The target is the primosomal protein N' 3' DNA-binding domain-containing protein from Aspergillaceae.

Target sequence: MTYNLSIEVFGPGDSPTHRSHWGFMINKPGNLEFGDLLQVEVIDSDRLWYGFAPRYATKIIDKAAVGMCKIADLTSQQRHDVIKVIEKVPAPRDSIGRCQDWTFDALLSLEIEELVPSGTSEFWKGMIGRPAREVAAACGTKWTAF

Starting antibody Fv, numbered sequentially along each chain: VH: QVQLQESGPGLVKPSETLSLTCTVSGFLVSKQNLHWVRQAPGKGLEWLGVIYHSRITDYNTPFTSRLTISVDTSKNQFSLKLSSVTAADTAVYYCARRATLTLGHWGQGTLVTVSS VL: EIVLTQSPDFQSVTPKEKVTITCRASQSVGSYLHWYQQKPDQSPKLLIKHASQLMSGIPSRFSGSGSGTDFTLTINSLEAEDAATYYCQQSYSDLWTFGQGTKLEIK

Predicted starting complex, target first:
């Protein structure tokens, strides 16, 4: 049994001050209705602190979702490995890092554990702050538009 | 090719600090999750702790007050310091690289004897 | 702390025979149970990851099975070079632990 691992992009991200939200989406191939979303959300807006906020068996496509970029195929074991690795990645607590910065740190952790292809974290580091349309263009055939 | 090599003094006096270095080639220490494991003579393997690429550490419970694992990116090394040692800390010390939540690459090990 | 208990502690075995080593965890570790081989004066070598995934370059006579709390390492036709100490290890918890080891000797 295999799963898709993707970066899901929420919001158009048309300016540096209003970036898209990123999260990891795990879904079975062919199922665009429900999947597992691994992400961080703001838990203290005054300090800009984030907390890990996974949503299992959640709708993939919602009002804010722009699309997603497939980054890996996972076995059932690797799906569990991804979740365990990501939950250990510290959510931003320095009043500076945001969800895209956390997503890069998580990708680096996954790459180090050989759960995503070599070079994946470097690609997404280059996407930080870019509009969703530019991210989609850079992902090419791995992109699924909603 | 990934290689790890432990180095440090083979003899440490009781109550002093045991200090070891792991020199790494084939990858950057700043982009790895790196572990220390030890083995007392004739005994089993004992996990000591990990330093993640984020510089966060996890230490095995008996060592939380005595153990420090750190990274020196300029020398591509990571290190172990174990304070207030006793004869019970005599062991072969291994450094190891983590991938897929396992330890696939190990150093050759270095014996550290704690004795007067 | 998750305690891993191996059985037996020691076994003397005739070449070509089947060897079974067990590892029991004090609580469920899912499939986060791994097997290492250590020959005298050598570093441990990862044989099997995630209960049953044989590492590249390891002979097919080695296999692993189990999930949850009960795990087995099997050597289907023991060869002289398999004389070693075998350890299970769990990575389910942030605090990793090893089993006490099982020493295999050739008769």

All structures and binding effects described here are computed, not measured.

## Variant 1: heavy-chain N33H

Does heavy-chain N33H help or harm binding?

Prediction: It helps greatly.

In CDR-H1, Asn33 hydrogen-bonds to target Glu113, whereas His33 rests against the neighbouring helix residue, Ile112. Heavy-chain Lys31 and His53 also gain contacts with target Leu108 and Asp105, respectively. CDR-H3 loses some contacts, including the salt bridge from its Arg97 to target Glu114, but a better fit along the helix appears to outweigh them. N33H is carried forward.

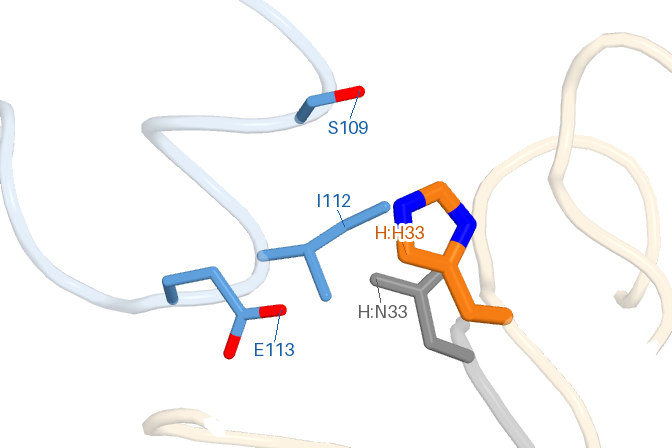
Heavy-chain N33H, with the old side chain in gray, the new one in orange, and target Ser109, Ile112 and Glu113 in blue. Dashes in these pictures mark polar contacts in a single prediction; the discussion ignores those that don't recur across predictions.

## Variant 2: heavy-chain D58E

How should heavy-chain D58E rank against the best design so far?

Prediction: Below it.

Either acid at this CDR-H2 position forms a salt bridge with target Lys88, but with glutamate, heavy-chain Tyr52 no longer lies against that lysine. The extra methylene may preserve the charge pair at the expense of the packing around it. Asp58 stays.

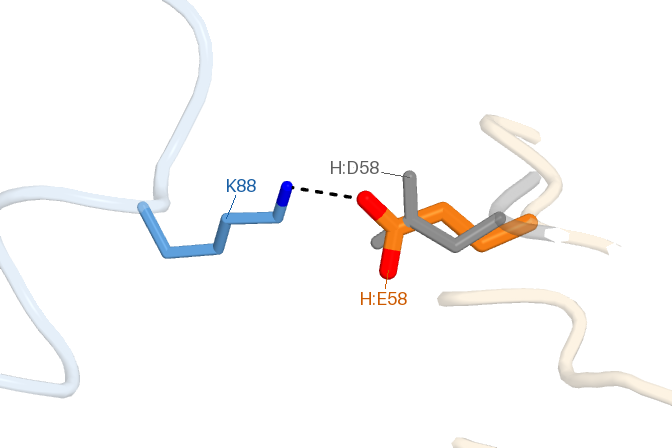
Heavy-chain D58E beside target Lys88.

## Variant 3: heavy-chain T100N

Is binding stronger or weaker with heavy-chain T100N?

Prediction: Stronger.

Like threonine, Asn100 in CDR-H3 contacts target Glu114 and hydrogen-bonds through its backbone to target Glu113. It adds a backbone-to-backbone hydrogen bond with target Ile112, while light-chain Lys49 gains a salt bridge to Glu114. Removing threonine's beta branch may let the loop settle better at the helix end, although heavy-chain Leu101 and light-chain Tyr32 lose their packing against target Lys84. T100N is kept.

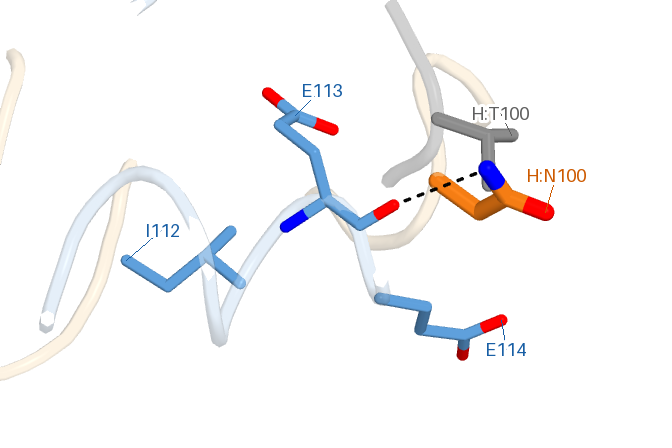
Heavy-chain T100N with target Ile112, Glu113 and Glu114.

## Variant 4: heavy-chain S54T

What is the expected effect of heavy-chain S54T on binding?

Prediction: Likely improved over the best design so far.

Serine and threonine both sit against Pro90 in a target loop, and no other contact changes. The added methyl group in CDR-H2 might fit the proline ring more snugly, but the contacts alone do not explain the gain. S54T is carried forward.

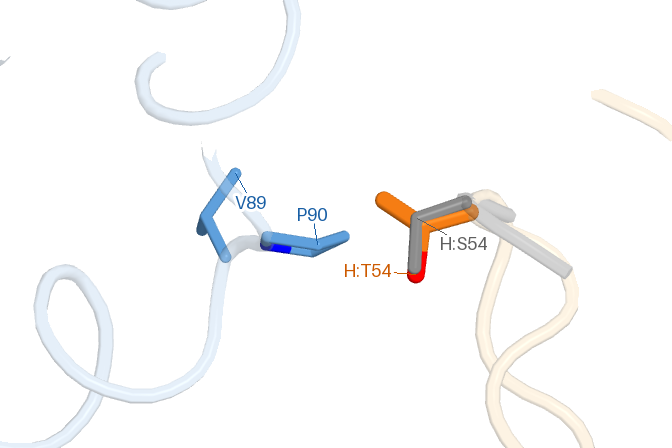
Heavy-chain S54T near target Val89 and Pro90.

## Variant 5: heavy-chain N100R

How does heavy-chain N100R affect the bound state?

Prediction: The bound state is destabilised.

Arginine retains the contacts with target Glu113 and Glu114 but forms no salt bridge with either. The backbone bond to target Ile112 disappears, as does the bridge between light-chain Lys49 and Glu114. A long, charged side chain seems to suit this part of CDR-H3 poorly, even with acids nearby. Asn100 stays.

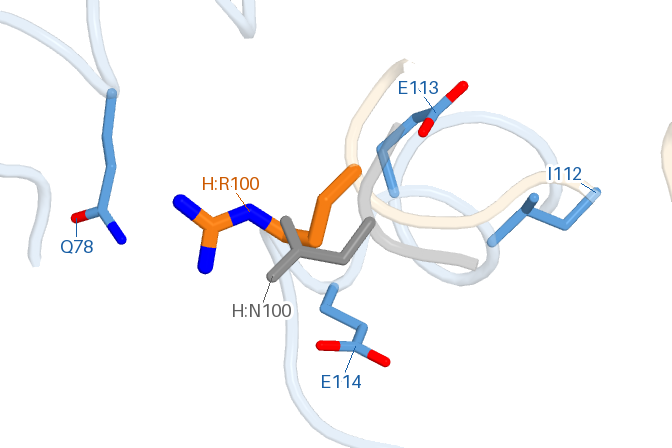
Heavy-chain N100R with target Gln78, Ile112, Glu113 and Glu114.

## Variant 6: light-chain Y92E

Would light-chain Y92E bind less well than the best design so far?

Prediction: No, about as well.

Tyr92 in CDR-L3 hydrogen-bonds to target Lys84 through its backbone. Glutamate preserves that bond and adds a salt bridge to the same lysine. The cost of stripping water from the charges may cancel their attraction. Tyr92 is retained.

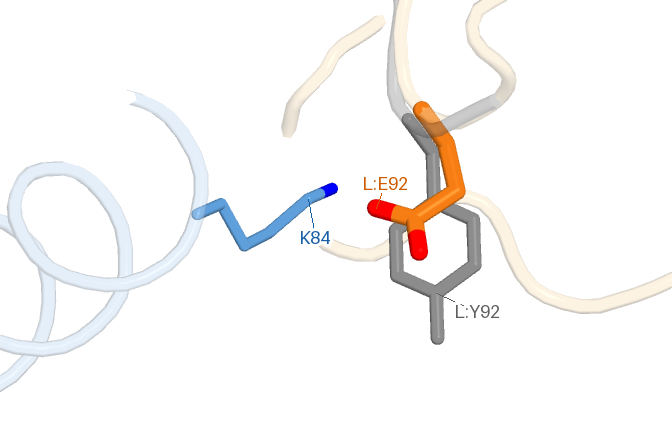
Light-chain Y92E beside target Lys84.

## Variant 7: heavy-chain R98Q and G104R

Do heavy-chain R98Q and G104R together help or harm binding?

Prediction: They help.

Both lie in CDR-H3. Gln98 replaces a salt bridge to target Glu113 with a hydrogen bond, while position 104 has no lasting target contact before or after. Heavy-chain Leu101 and light-chain Tyr32 regain their packing against target Lys84, and light-chain Ser31 hydrogen-bonds to target Gln77.

In exchange, heavy-chain Ile56 leaves target Pro90, heavy-chain Asn100 loses its backbone bond to target Ile112, and light-chain Lys49 parts from target Glu114. The interface may be settling differently, but neither mutation can be credited alone. Both are kept.

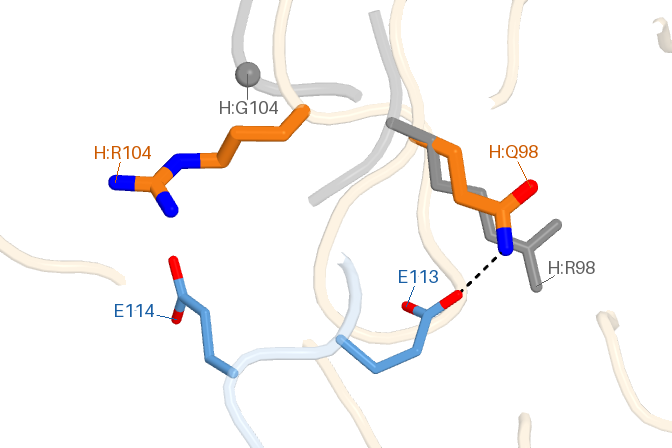
Heavy-chain R98Q and G104R with target Glu113 and Glu114.

## Variant 8: heavy-chain R104K

Where does heavy-chain R104K rank against the best design so far?

Prediction: Level with it.

Lysine forms a salt bridge with target Glu114 that arginine lacks. Meanwhile, packing is lost between heavy-chain Thr54 and target Asp105, and between heavy-chain Leu101 and target Lys84. These changes plausibly offset one another. Arg104 stays.

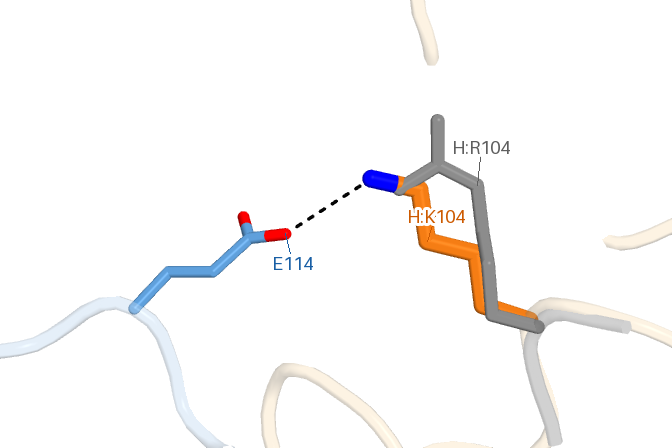
Heavy-chain R104K near target Glu114.

## Variant 9: light-chain S93A

Does light-chain S93A make binding stronger or weaker?

Prediction: Neither; it is about equal.

Ser93 in CDR-L3 only grazes target Lys84, and alanine makes no persistent contact. The hydroxyl therefore seems to contribute little. The mutation is not adopted.

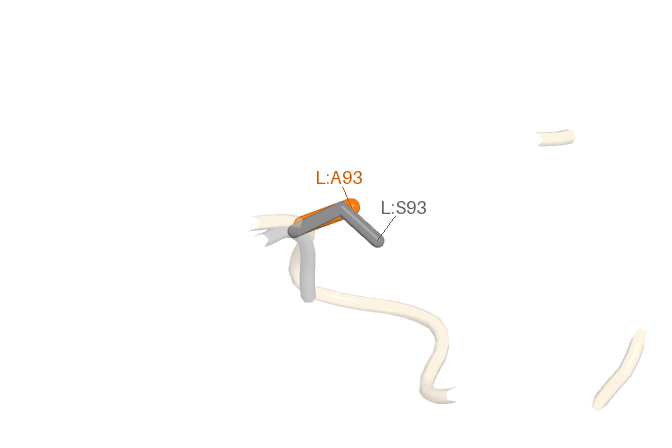
Light-chain S93A, with no target residue close enough to be drawn.

## Variant 10: light-chain K49R

What binding outcome is expected from light-chain K49R?

Prediction: Likely comparable to the best design so far.

In the current design, this framework position has no stable hold on the target with either side chain. The swap preserves the charge, and the loss of packing between heavy-chain Leu101 and target Lys84 appears to cost little. Lys49 stays.

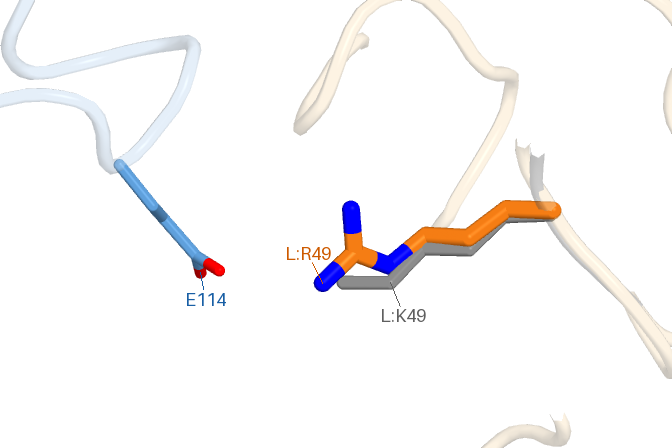
Light-chain K49R with target Glu114.

## Variant 11: heavy-chain N100E and light-chain S91T

What do heavy-chain N100E and light-chain S91T together do to the bound state?

Prediction: They destabilise it.

Heavy-chain Asn100 hydrogen-bonds to target Glu114 and to the backbone of target Glu113. Glutamate loses these side-chain bonds and puts a negative charge beside Glu114, although heavy-chain Arg104 gains a salt bridge to that residue. Light-chain position 91, in CDR-L3, only brushes target Lys84 either way. Repulsion and lost hydrogen bonds are a plausible cause, but this variant does not separate the mutations. Neither is kept.

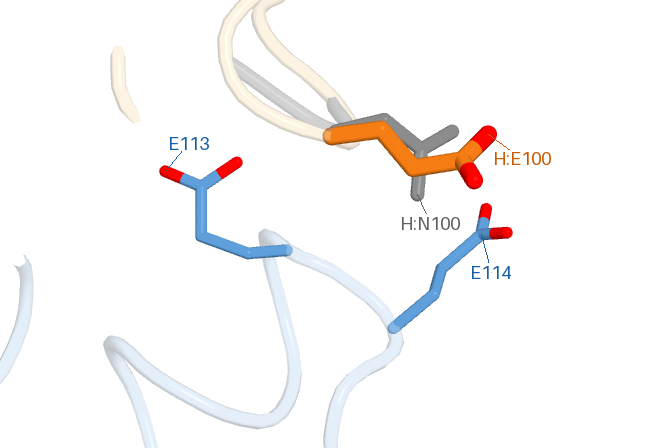
Heavy-chain N100E beside target Glu113 and Glu114.

## Variant 12: light-chain S91N

Would light-chain S91N bind less well than the best design so far?

Prediction: No, about equally well.

A glancing contact with target Lys84 becomes a hydrogen bond from the backbone of Asn91. Heavy-chain Gln98 settles against target Glu113, light-chain His50 hydrogen-bonds to target Asp81, and heavy-chain Leu101 trades Lys84 for Asp81. The contacts do not explain why these additions bring no benefit. Ser91 is retained.

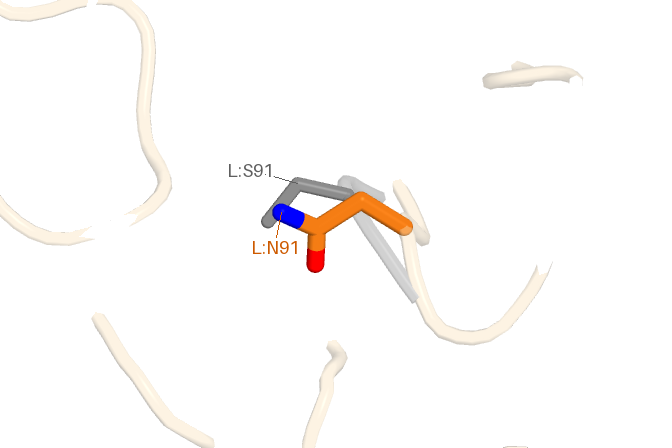
Light-chain S91N, with no target residue near enough to be shown.

## Variant 13: light-chain Y32E

Is light-chain Y32E helpful or harmful to binding?

Prediction: Harmful.

Tyr32 in CDR-L1 hydrogen-bonds to target Asp81 and lies against both Asp81 and Lys84 on the same helix. Glutamate forms a salt bridge with Lys84 but brings a like charge close to Asp81. Lys84 also gains a backbone hydrogen bond from light-chain Ser91 and loses contact with heavy-chain Leu101. Losing the ring, compounded by repulsion, probably outweighs the new bonds. Tyr32 stays.

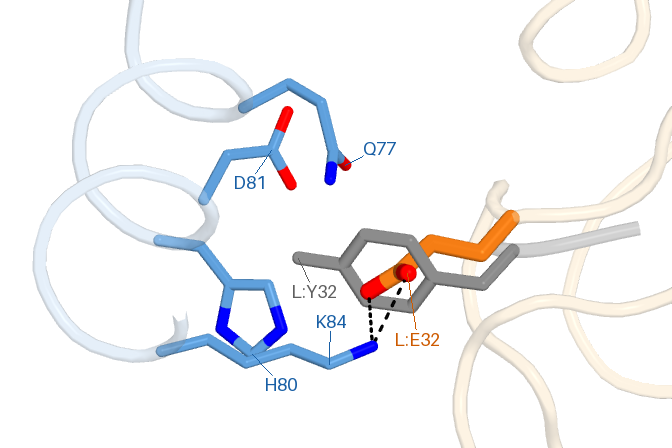
Light-chain Y32E with target Gln77, His80, Asp81 and Lys84.

## Variant 14: light-chain Y32S

How should light-chain Y32S rank against the best design so far?

Prediction: Below it.

Serine scarcely reaches target Gln77 and Asp81, giving up tyrosine's hydrogen bond and packing. Heavy-chain Ile56 and Asn100 regain contacts with target Pro90 and Ile112, respectively, while heavy-chain His53 and Leu101 lose theirs with target Ile112 and Lys84. Since a neutral replacement also fares worse, tyrosine's bulk and reach appear to matter in themselves. Tyr32 is retained.

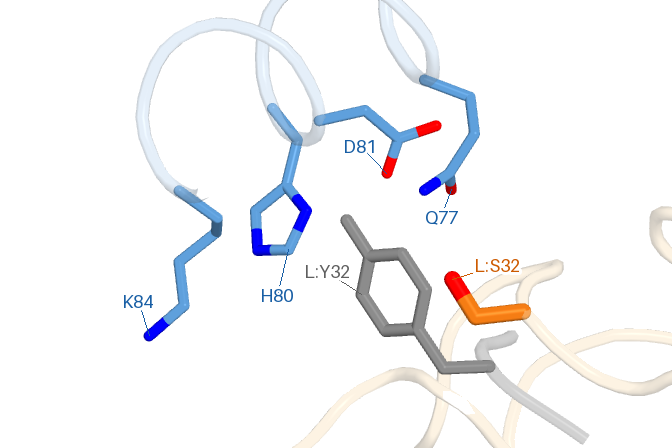
Light-chain Y32S with target Gln77, His80, Asp81 and Lys84.

## What the predictions favour

The best design overall carries heavy-chain N33H, S54T, R98Q, T100N and G104R with an unchanged light chain. It is predicted to bind far better than the start, and its interface is modelled with confidence.

Final sequence: VH: QVQLQESGPGLVKPSETLSLTCTVSGFLVSKQHLHWVRQAPGKGLEWLGVIYHTRITDYNTPFTSRLTISVDTSKNQFSLKLSSVTAADTAVYYCARQANLTLRHWGQGTLVTVSS VL: EIVLTQSPDFQSVTPKEKVTITCRASQSVGSYLHWYQQKPDQSPKLLIKHASQLMSGIPSRFSGSGSGTDFTLTINSLEAEDAATYYCQQSYSDLWTFGQGTKLEIK

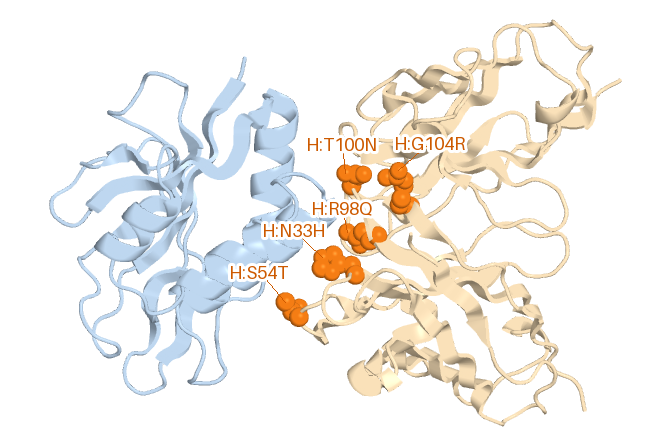
The whole final complex, with the target in pale blue, the binder in pale orange and the side chains that differ from the start as orange spheres.

Along the target helix bearing Asp105 to Ile112, the predictions favour rings that can pack while remaining polar, as heavy-chain His33 and His53 do. Nearby, they prefer heavy-chain Thr54 against target Pro90, and the short acid of heavy-chain Asp58 at target Lys88, which heavy-chain Tyr52 and light-chain Asp94 also hold.

At target Glu113 and Glu114, they favour a compact, neutral hydrogen-bonding residue, heavy-chain Asn100. Heavy-chain Gln98 and Arg104 are supported only as a pair, with lysine serving about as well at 104. Target Asp81 and Lys84 are best served by the ring and hydroxyl of light-chain Tyr32.

The predictions argue against a longer acid at heavy-chain 58, arginine and probably glutamate at heavy-chain 100, and small or acidic replacements at light-chain 32. An extra salt bridge alone is no assurance of better predicted binding.